The target is DNA-directed RNA polymerase subunit epsilon from Enterococcus faecalis: MIYKVYYQETKIRNPKREDTKSLYMEADSDVIVRQLVEENTPYNIEYVQLLDEKHLAYEQEHADFTLTEF

The starting antibody Fv, numbered sequentially along each chain: VH: EVQLVESGGGLVQPGGSLRLSCAASGFTFEYHVMNWVRQAPGKGLEWVGEIDRKYNGYTTHYAESVKGRFTISRDDSKNSLYLQMNSLKTEDTAVYYCARVQIEPIAPDALSRSLDPWGQGTTVTVSS VL: DIVMTQTPLSLSVTPGQPASISCKSSQSLQDSAGYNSLNWVLQKPGQSPQRLIYEASIRSSGVPDRFSGSGSGTDFTLKISRVEAEDVGVYYCMQTYDGYTFGQGTKLEIK

Backbone model:
Amino acid sequence: MIYKVYYQETKIRNPKREDTKSLYMEADSDVIVRQLVEENTPYNIEYVQLLDEKHLAYEQEHADFTLTEF
Amino acid sequence: EVQLVESGGGLVQPGGSLRLSCAASGFTFEYHVMNWVRQAPGKGLEWVGEIDRKYNGYTTHYAESVKGRFTISRDDSKNSLYLQMNSLKTEDTAVYYCARVQIEPIAPDALSRSLDPWGQGTTVTVSS
Amino acid sequence: DIVMTQTPLSLSVTPGQPASISCKSSQSLQDSAGYNSLNWVLQKPGQSPQRLIYEASIRSSGVPDRFSGSGSGTDFTLKISRVEAEDVGVYYCMQTYDGYTFGQGTKLEIK
């Protein structure tokens, strides 16, 4: 399953949307995604979205789609 | 169904202490920032404070009116949020609500932040 | 802190007539992508607050389409196209751009 992780590079209160970034991961669950990001980065995880086929196709067409691996 | 249920309100004298609880169910409590909001009799809503997730160190923030007197904590294993109120004043008389910070994608590049749901509230009366 | 100012503070409406509530913030709630961190909350008599509208214009699940939110930056409006008896309560705007701040509330009554 492919997940989109919305994050900031620092852990601050009320992060600005301008500082919000995304990464994409393949994993078996959102719990695994959160664990891997927590263990390998200092990022603030704001939201983890499971991408269905429609949303995945949109991201592949309109974003720099690259799977992150840890 | 997502639910928040507050408890622990009551009558207390000025200078006293009281501890409120908020029991959460129907969602993964540990993934959410949680808030306390209060409403004095006949008045509007006033934000009291927040507590972040374990992942972000359980960081707390408070309204100036309660800073130094109130402490927010949480127990993720019990899906519970707490408000410890010390040095209570008559101005602290209110209904106290817990509320979940809800994060939702609204566009590929944007998240919303709101309070949803709210609990039913618990009443604190500070009176001589 | 961002100050939120609502007008009017009280509104009396004949059933079936429209209602409009203004909310102004002391600083812009709009991000660089044009999205606004403004919410509307309804508290019906004897009930706890409930989310009505988020992100200035998005209705929460179950909210009738007679409710609409609009505005950007510092000026926001909640409209009810035809007020019904069940719409009685206090309406609060709330910003989530930097912390959380509520307007004073607008009490909607049936005339």

All structures and outcomes here are computed predictions, with no affinity measurements behind them.

## Variant 1

What follows from heavy-chain Y55->A + P108->L + A110->V? Y55 contacts target K11, E38, Y43, N44 and I45, P108 meets target K4 and Y58, and A110 has no steady partner.

Prediction: Predicted affinity increases, and this becomes the running best. A55 keeps only a backbone hydrogen bond to target K11, and L108 grazes the surface. V110 now rests against target R17, while heavy-chain D109 gains a salt bridge to target K4. These gains may outweigh the losses, though no single mutation can be credited.

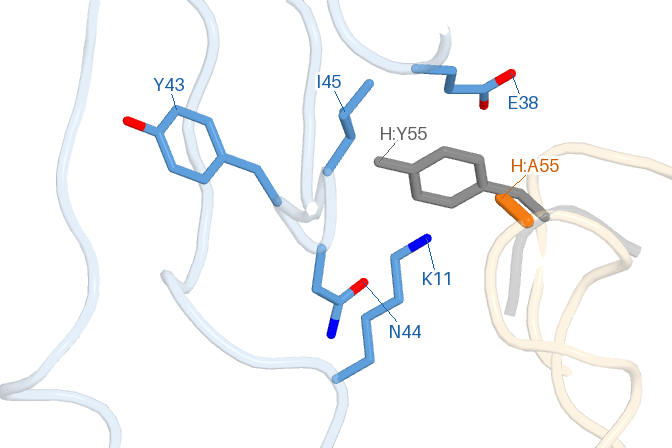
Heavy-chain Y55->A near target K11, E38 and N44, with the old side chain gray, the new orange and target residues blue. Only one of the repeated predictions is pictured each time, with dashes for its possible hydrogen bonds; the text follows the consensus of the predictions, so the two can differ.

## Variant 2

Heavy-chain R53 hydrogen-bonds to target N44 and I45, heavy-chain L108 makes glancing contacts, and light-chain Y35 lies against target R17. How does heavy-chain R53->Y + L108->P + light-chain Y35->F fare?

Prediction: It is far inferior by the score. P108 meets target Y58, but Y53 loses the N44 bond, F35 only brushes R17, and heavy-chain V110 loses its R17 contact. Weaker engagement at both sites may be responsible.

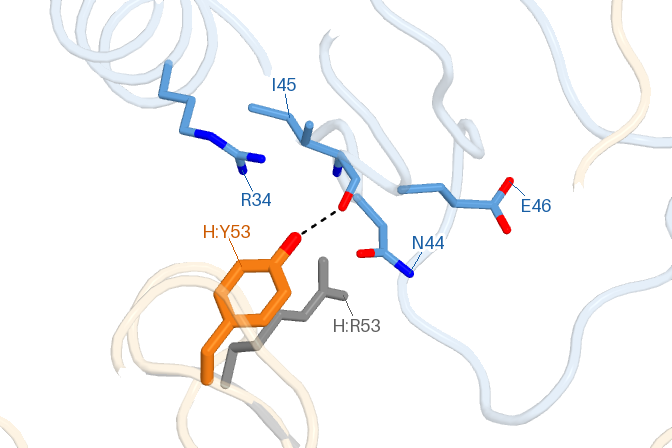
Heavy-chain R53->Y near target R34, N44, I45 and E46.

## Variant 3

Light-chain S32 touches target E18 and hydrogen-bonds to it through both backbone and side chain. What does S32->G do?

Prediction: Modelled affinity increases slightly, and G32 joins the running best. The backbone bond survives, and heavy-chain L108 gains contact with target A63. Glycine's flexibility may help the loop settle.

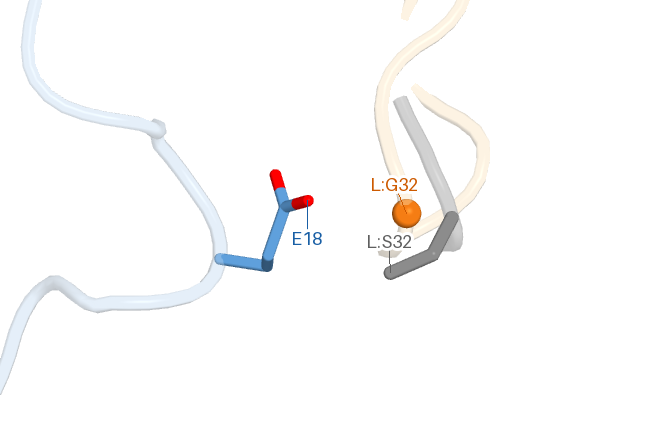
Light-chain S32->G beside target E18.

## Variant 4

How does heavy-chain A55->E + S112->Y + light-chain Y35->D compare? A55 bonds through its backbone to target K11, S112 has no steady contact, and Y35 skims target R17.

Prediction: Predicted affinity decreases sharply. D35 forms a salt bridge with R17, but heavy-chain L111 loses its backbone bond there, and Y112 finds no partner. E55 sits near target E38, suggesting repulsion between the two acids.

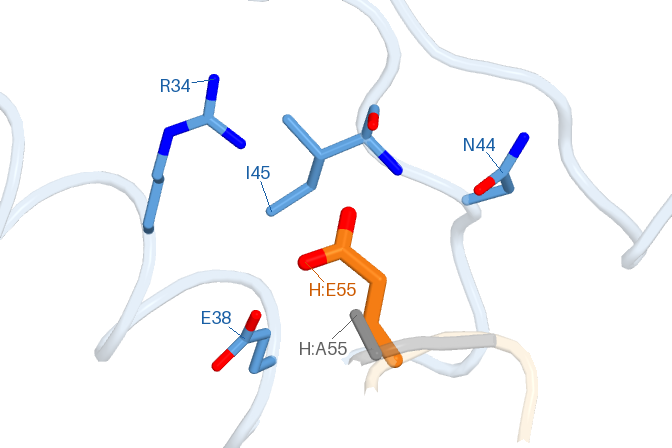
Heavy-chain A55->E near target R34, E38, N44 and I45.

## Variant 5

Heavy-chain P105 rests on target Y47. What happens with P105->S?

Prediction: The variant is far inferior by the score. Serine hydrogen-bonds to target Y6 but gives up Y47, and some contacts with target R17 and E18 disappear. Proline probably both fits the aromatic ring and holds CDR-H3 in shape.

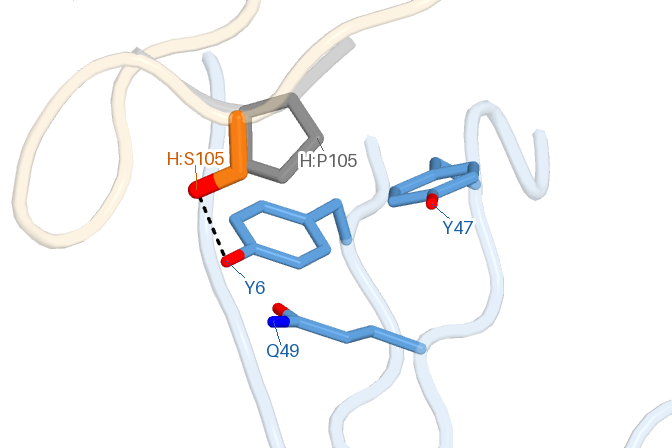
Heavy-chain P105->S near target Y6, Y47 and Q49.

## Variant 6

Light-chain E55 forms a salt bridge with target R17. What is the effect of E55->W?

Prediction: Expected affinity is about unchanged, so the running best stays. Tryptophan makes no lasting target contact. The bridge seems dispensable, perhaps because other binder residues also hold R17.

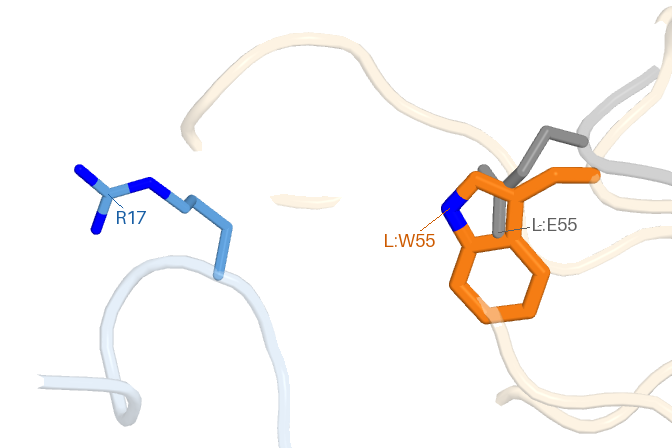
Light-chain E55->W beside target R17.

## Variant 7

What comes of heavy-chain R53->E + D109->Y + L111->V? R53 bonds to target N44 and I45, D109 engages target K4 and S22, and L111 nestles against target Y6, E46 and Y47.

Prediction: Computed affinity decreases greatly. E53 trades its hydrogen bonds for a salt bridge to target R34, Y109 touches only S22, and the shorter V111 no longer reaches E46 or Y47. One new charge pair apparently cannot repay these losses.

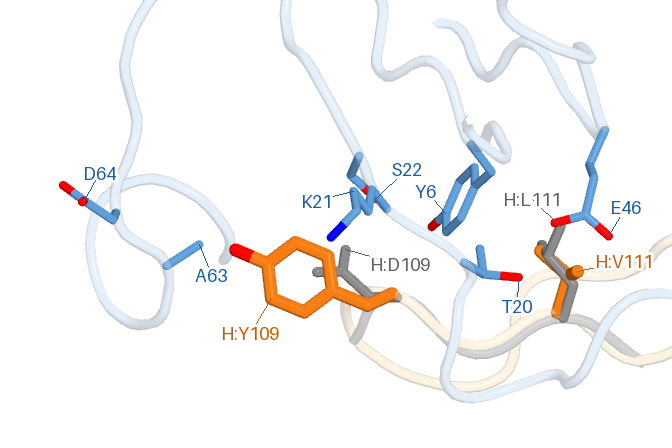
Heavy-chain D109->Y + L111->V near target Y6, S22 and E46.

## Variant 8

The backbone of light-chain G32 hydrogen-bonds to target E18. How does G32->T compare?

Prediction: It is slightly inferior by the score. Threonine touches E18 but loses the bond, possibly because its branched side chain restricts the backbone.

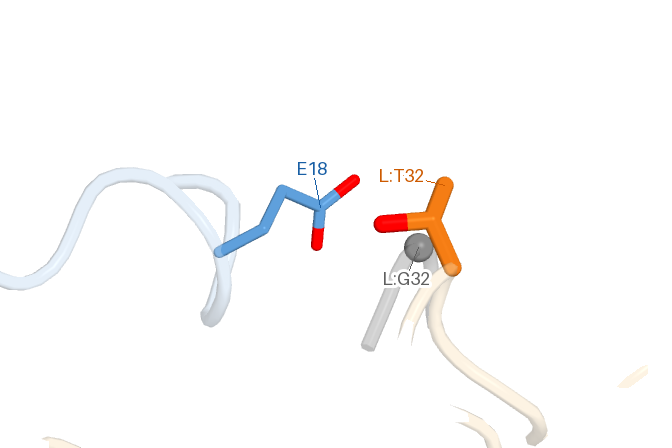
Light-chain G32->T beside target E18.

## Variant 9

What does heavy-chain P105->W do where proline meets target Y47?

Prediction: Predicted affinity decreases steeply. Like serine, tryptophan exchanges Y47 for a hydrogen bond to target Y6. The salt bridge from heavy-chain E50 to target R13 also breaks. Similar results with small and large replacements suggest that proline's shape matters.

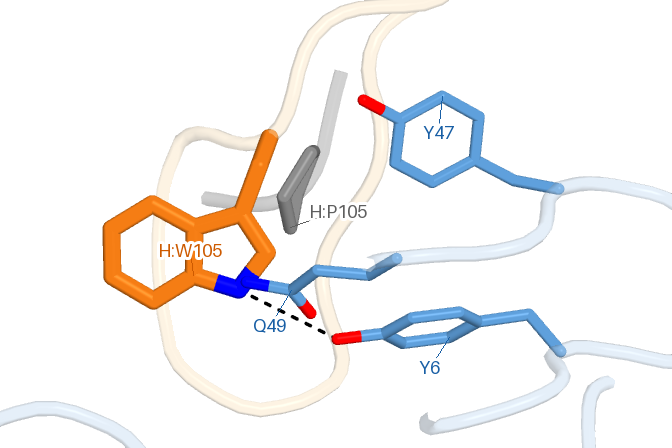
Heavy-chain P105->W near target Y6, Y47 and Q49.

## Variant 10

Light-chain N36 only brushes target R17. What changes with N36->E?

Prediction: The variant is about level by the score and is not kept. E36 makes no steady contact, so an opposite charge near R17 seems insufficient without the right geometry.

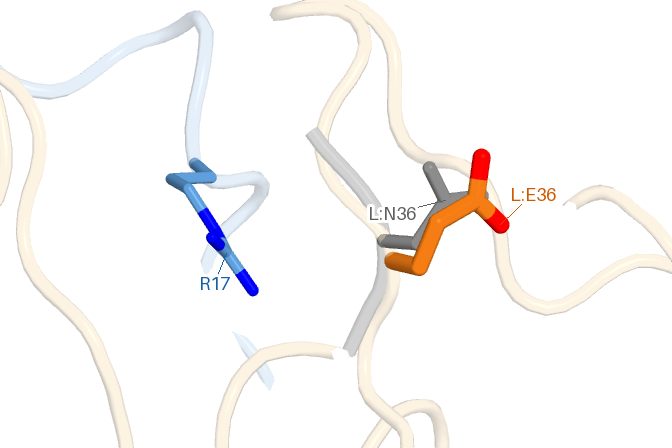
Light-chain N36->E beside target R17.

## Variant 11

How does heavy-chain Q102->L + D109->N + light-chain G32->K fare? Q102 has no stable partner, D109 forms a salt bridge with target K4 and bonds to target S22, and G32 bonds to target E18.

Prediction: Modelled affinity decreases. L102 stays unengaged, N109 holds K4 and S22 by hydrogen bonds alone, and K32 touches E18 without the backbone bond. Losing that bond or the salt bridge could contribute.

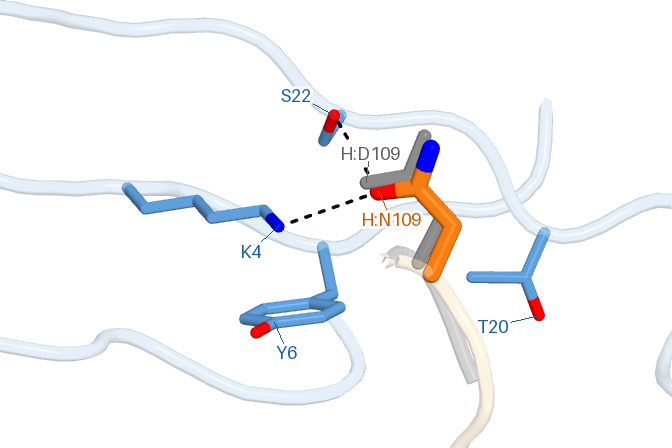
Heavy-chain D109->N near target K4, Y6, T20 and S22.

## Variant 12

What about heavy-chain G57->N + D109->N + light-chain A33->L + Y97->F? D109 engages target K4 and S22, A33 grazes target E18, and G57 and Y97 lack steady contacts.

Prediction: Slightly superior by the score, this becomes the running best. N109 hydrogen-bonds to K4 and S22, L33 lies against E18, F97 skims target N14, and N57 remains unengaged. Leucine's fuller contact may help, but its effect is not isolated.

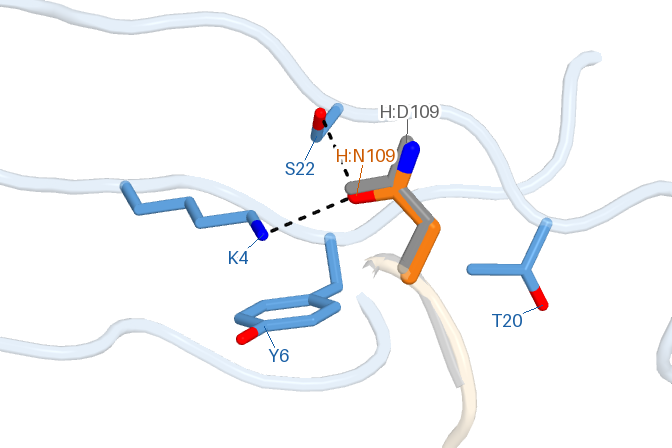
Heavy-chain D109->N near target K4, Y6, T20 and S22.

## Variant 13

Light-chain S57 makes no lasting target contact. What does S57->D do?

Prediction: Predicted affinity holds about steady, and the running best is retained. Contacts shift elsewhere, but aspartate also finds no partner, probably lying too far from the target.

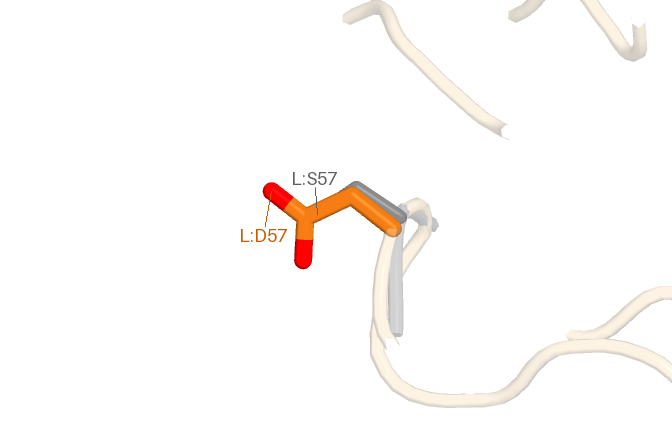
Light-chain S57->D, with no target residue close enough to draw.

## Variant 14

What follows from heavy-chain P105->I + N109->T + light-chain N36->W? P105 rests on target Y47, N109 bonds to target K4 and S22, and N36 brushes target R17.

Prediction: It is inferior by the score. I105 keeps Y47 and adds target Q49, T109 gives up both bonds and meets target Y58, and W36 is unengaged. The lost bonds or a less constrained loop could explain this.

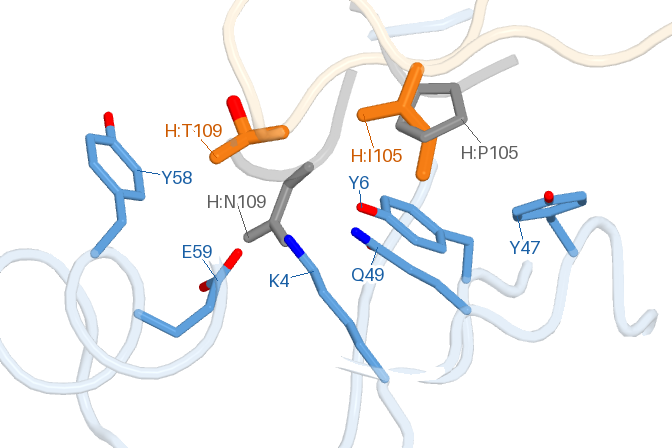
Heavy-chain P105->I + N109->T near target K4, Y47, Q49 and Y58, with the old binder laid onto the new pose.

## Variant 15

How does heavy-chain E30->S + A55->S + V101->L + light-chain Y35->F compare? E30 and V101 have no steady partners, A55 bonds to target K11, and Y35 grazes target R17.

Prediction: Computed affinity is essentially unchanged, and nothing carries forward. S55 keeps the backbone bond, F35 still grazes R17, and the other two remain unengaged, which likely explains the tie.

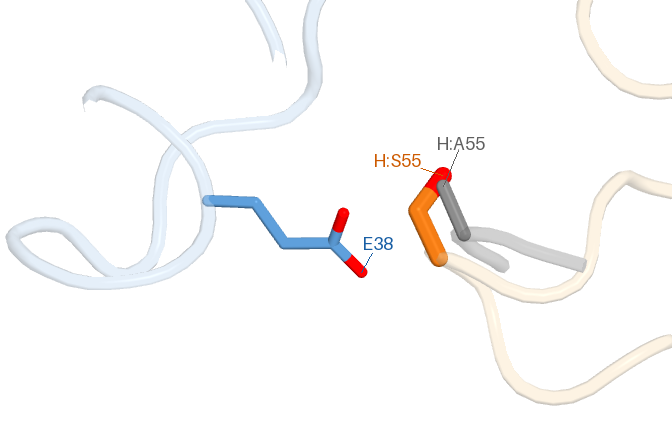
Heavy-chain A55->S beside target E38.

## Variant 16

What happens with heavy-chain V33->I + A55->S + light-chain G32->K? V33 lacks a stable contact, while the backbones of A55 and G32 bond to target K11 and E18, respectively.

Prediction: It roughly ties by the score, so the running best stands. I33 stays unengaged and S55 keeps its bond. Here K32 forms a salt bridge with E18, perhaps offsetting its lost backbone bond.

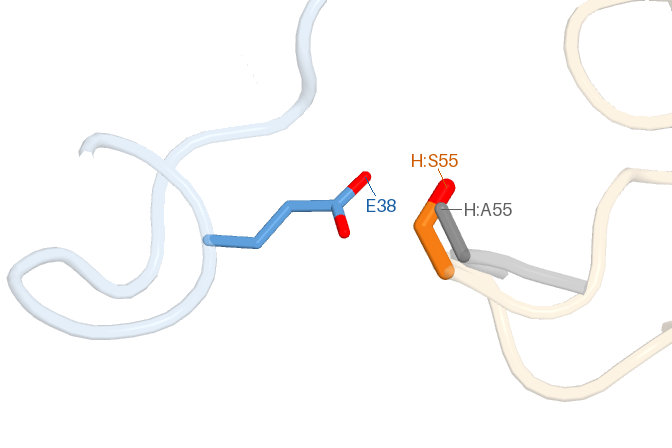
Heavy-chain A55->S beside target E38.

## Variant 17

Heavy-chain I103 and P105 both lie against target Y47, and light-chain E55 pairs with target R17. How does heavy-chain I103->Y + P105->F + light-chain E55->V fare?

Prediction: Predicted affinity decreases sharply. The complex cannot be modelled reliably, so contacts offer no explanation. Crowding of two new aromatic rings around Y47 is one possibility.

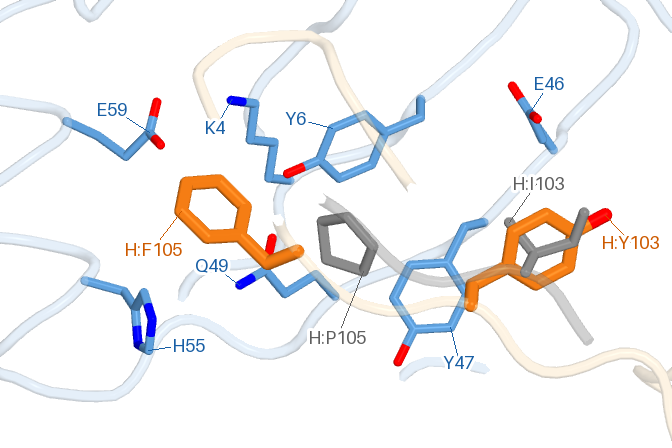
Heavy-chain I103->Y + P105->F near target Y6, E46, Y47 and Q49.

## Variant 18

What does heavy-chain V101->L + L108->I + light-chain F97->Y do? V101 has no steady partner, L108 skims target K4, Y58, E59 and H62, and F97 brushes target N14.

Prediction: It is slightly inferior by the score. I108 sits more firmly on Y58 and H62, while contacts at the other two positions hold. Hydrogen bonds to target K4, R17 and E18 are lost elsewhere, which may outweigh that gain.

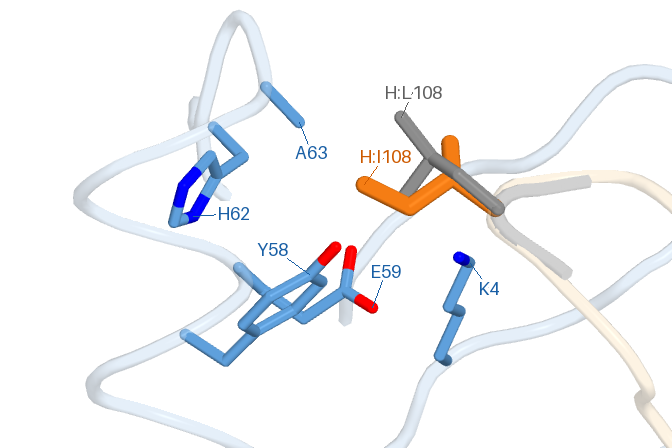
Heavy-chain L108->I near target K4, Y58, E59 and H62.

## The overall best

Variant 12 is the overall best, far superior to the start by the score and with a confidently modelled interface. It carries heavy-chain Y55->A + G57->N + P108->L + D109->N + A110->V + light-chain S32->G + A33->L + Y97->F.

Its sequence: VH: EVQLVESGGGLVQPGGSLRLSCAASGFTFEYHVMNWVRQAPGKGLEWVGEIDRKANNYTTHYAESVKGRFTISRDDSKNSLYLQMNSLKTEDTAVYYCARVQIEPIALNVLSRSLDPWGQGTTVTVSS VL: DIVMTQTPLSLSVTPGQPASISCKSSQSLQDGLGYNSLNWVLQKPGQSPQRLIYEASIRSSGVPDRFSGSGSGTDFTLKISRVEAEDVGVYYCMQTFDGYTFGQGTKLEIK

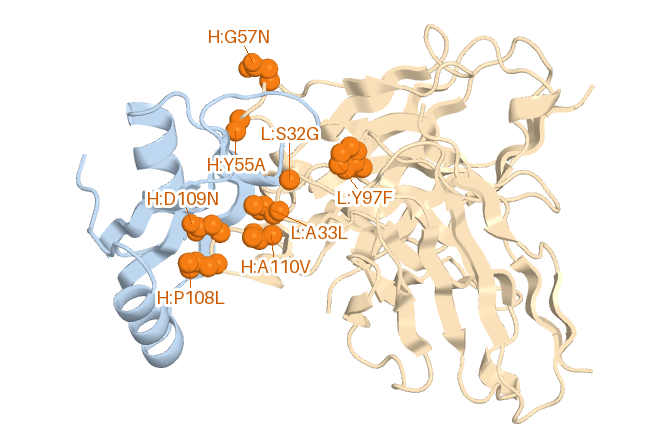
The final complex, with the target pale blue, the binder pale orange and side chains that differ from the start as orange spheres.

## What this target wants

The predictions favor a nonpolar CDR-H3 surface against target Y47, built from heavy-chain I103, P105 and L111, with L111 also reaching target Y6 and E46. Proline at 105 has the clearest support, since both single replacements greatly reduce predicted affinity.

Polar contacts surround this patch. Heavy-chain R53 bonds to target N44 and I45, heavy-chain E50 pairs with target R13, and aspartate or asparagine at heavy-chain 109 engages target K4 and S22. Target R17 is held by heavy-chain V110 and the L111 backbone, together with light-chain D31, S37 and the apparently replaceable E55. Beside target E18, glycine is slightly favored at light-chain 32, with leucine accommodated next to it. A small neutral residue suffices at heavy-chain 55.

The predictions argue against replacing heavy-chain P105. Less certainly, because the mutations come in groups, they also disfavor replacing heavy-chain R53, shortening heavy-chain L111 or placing an acid near target E38. A new salt bridge is no assurance of higher predicted affinity when existing packing and hydrogen bonds are lost.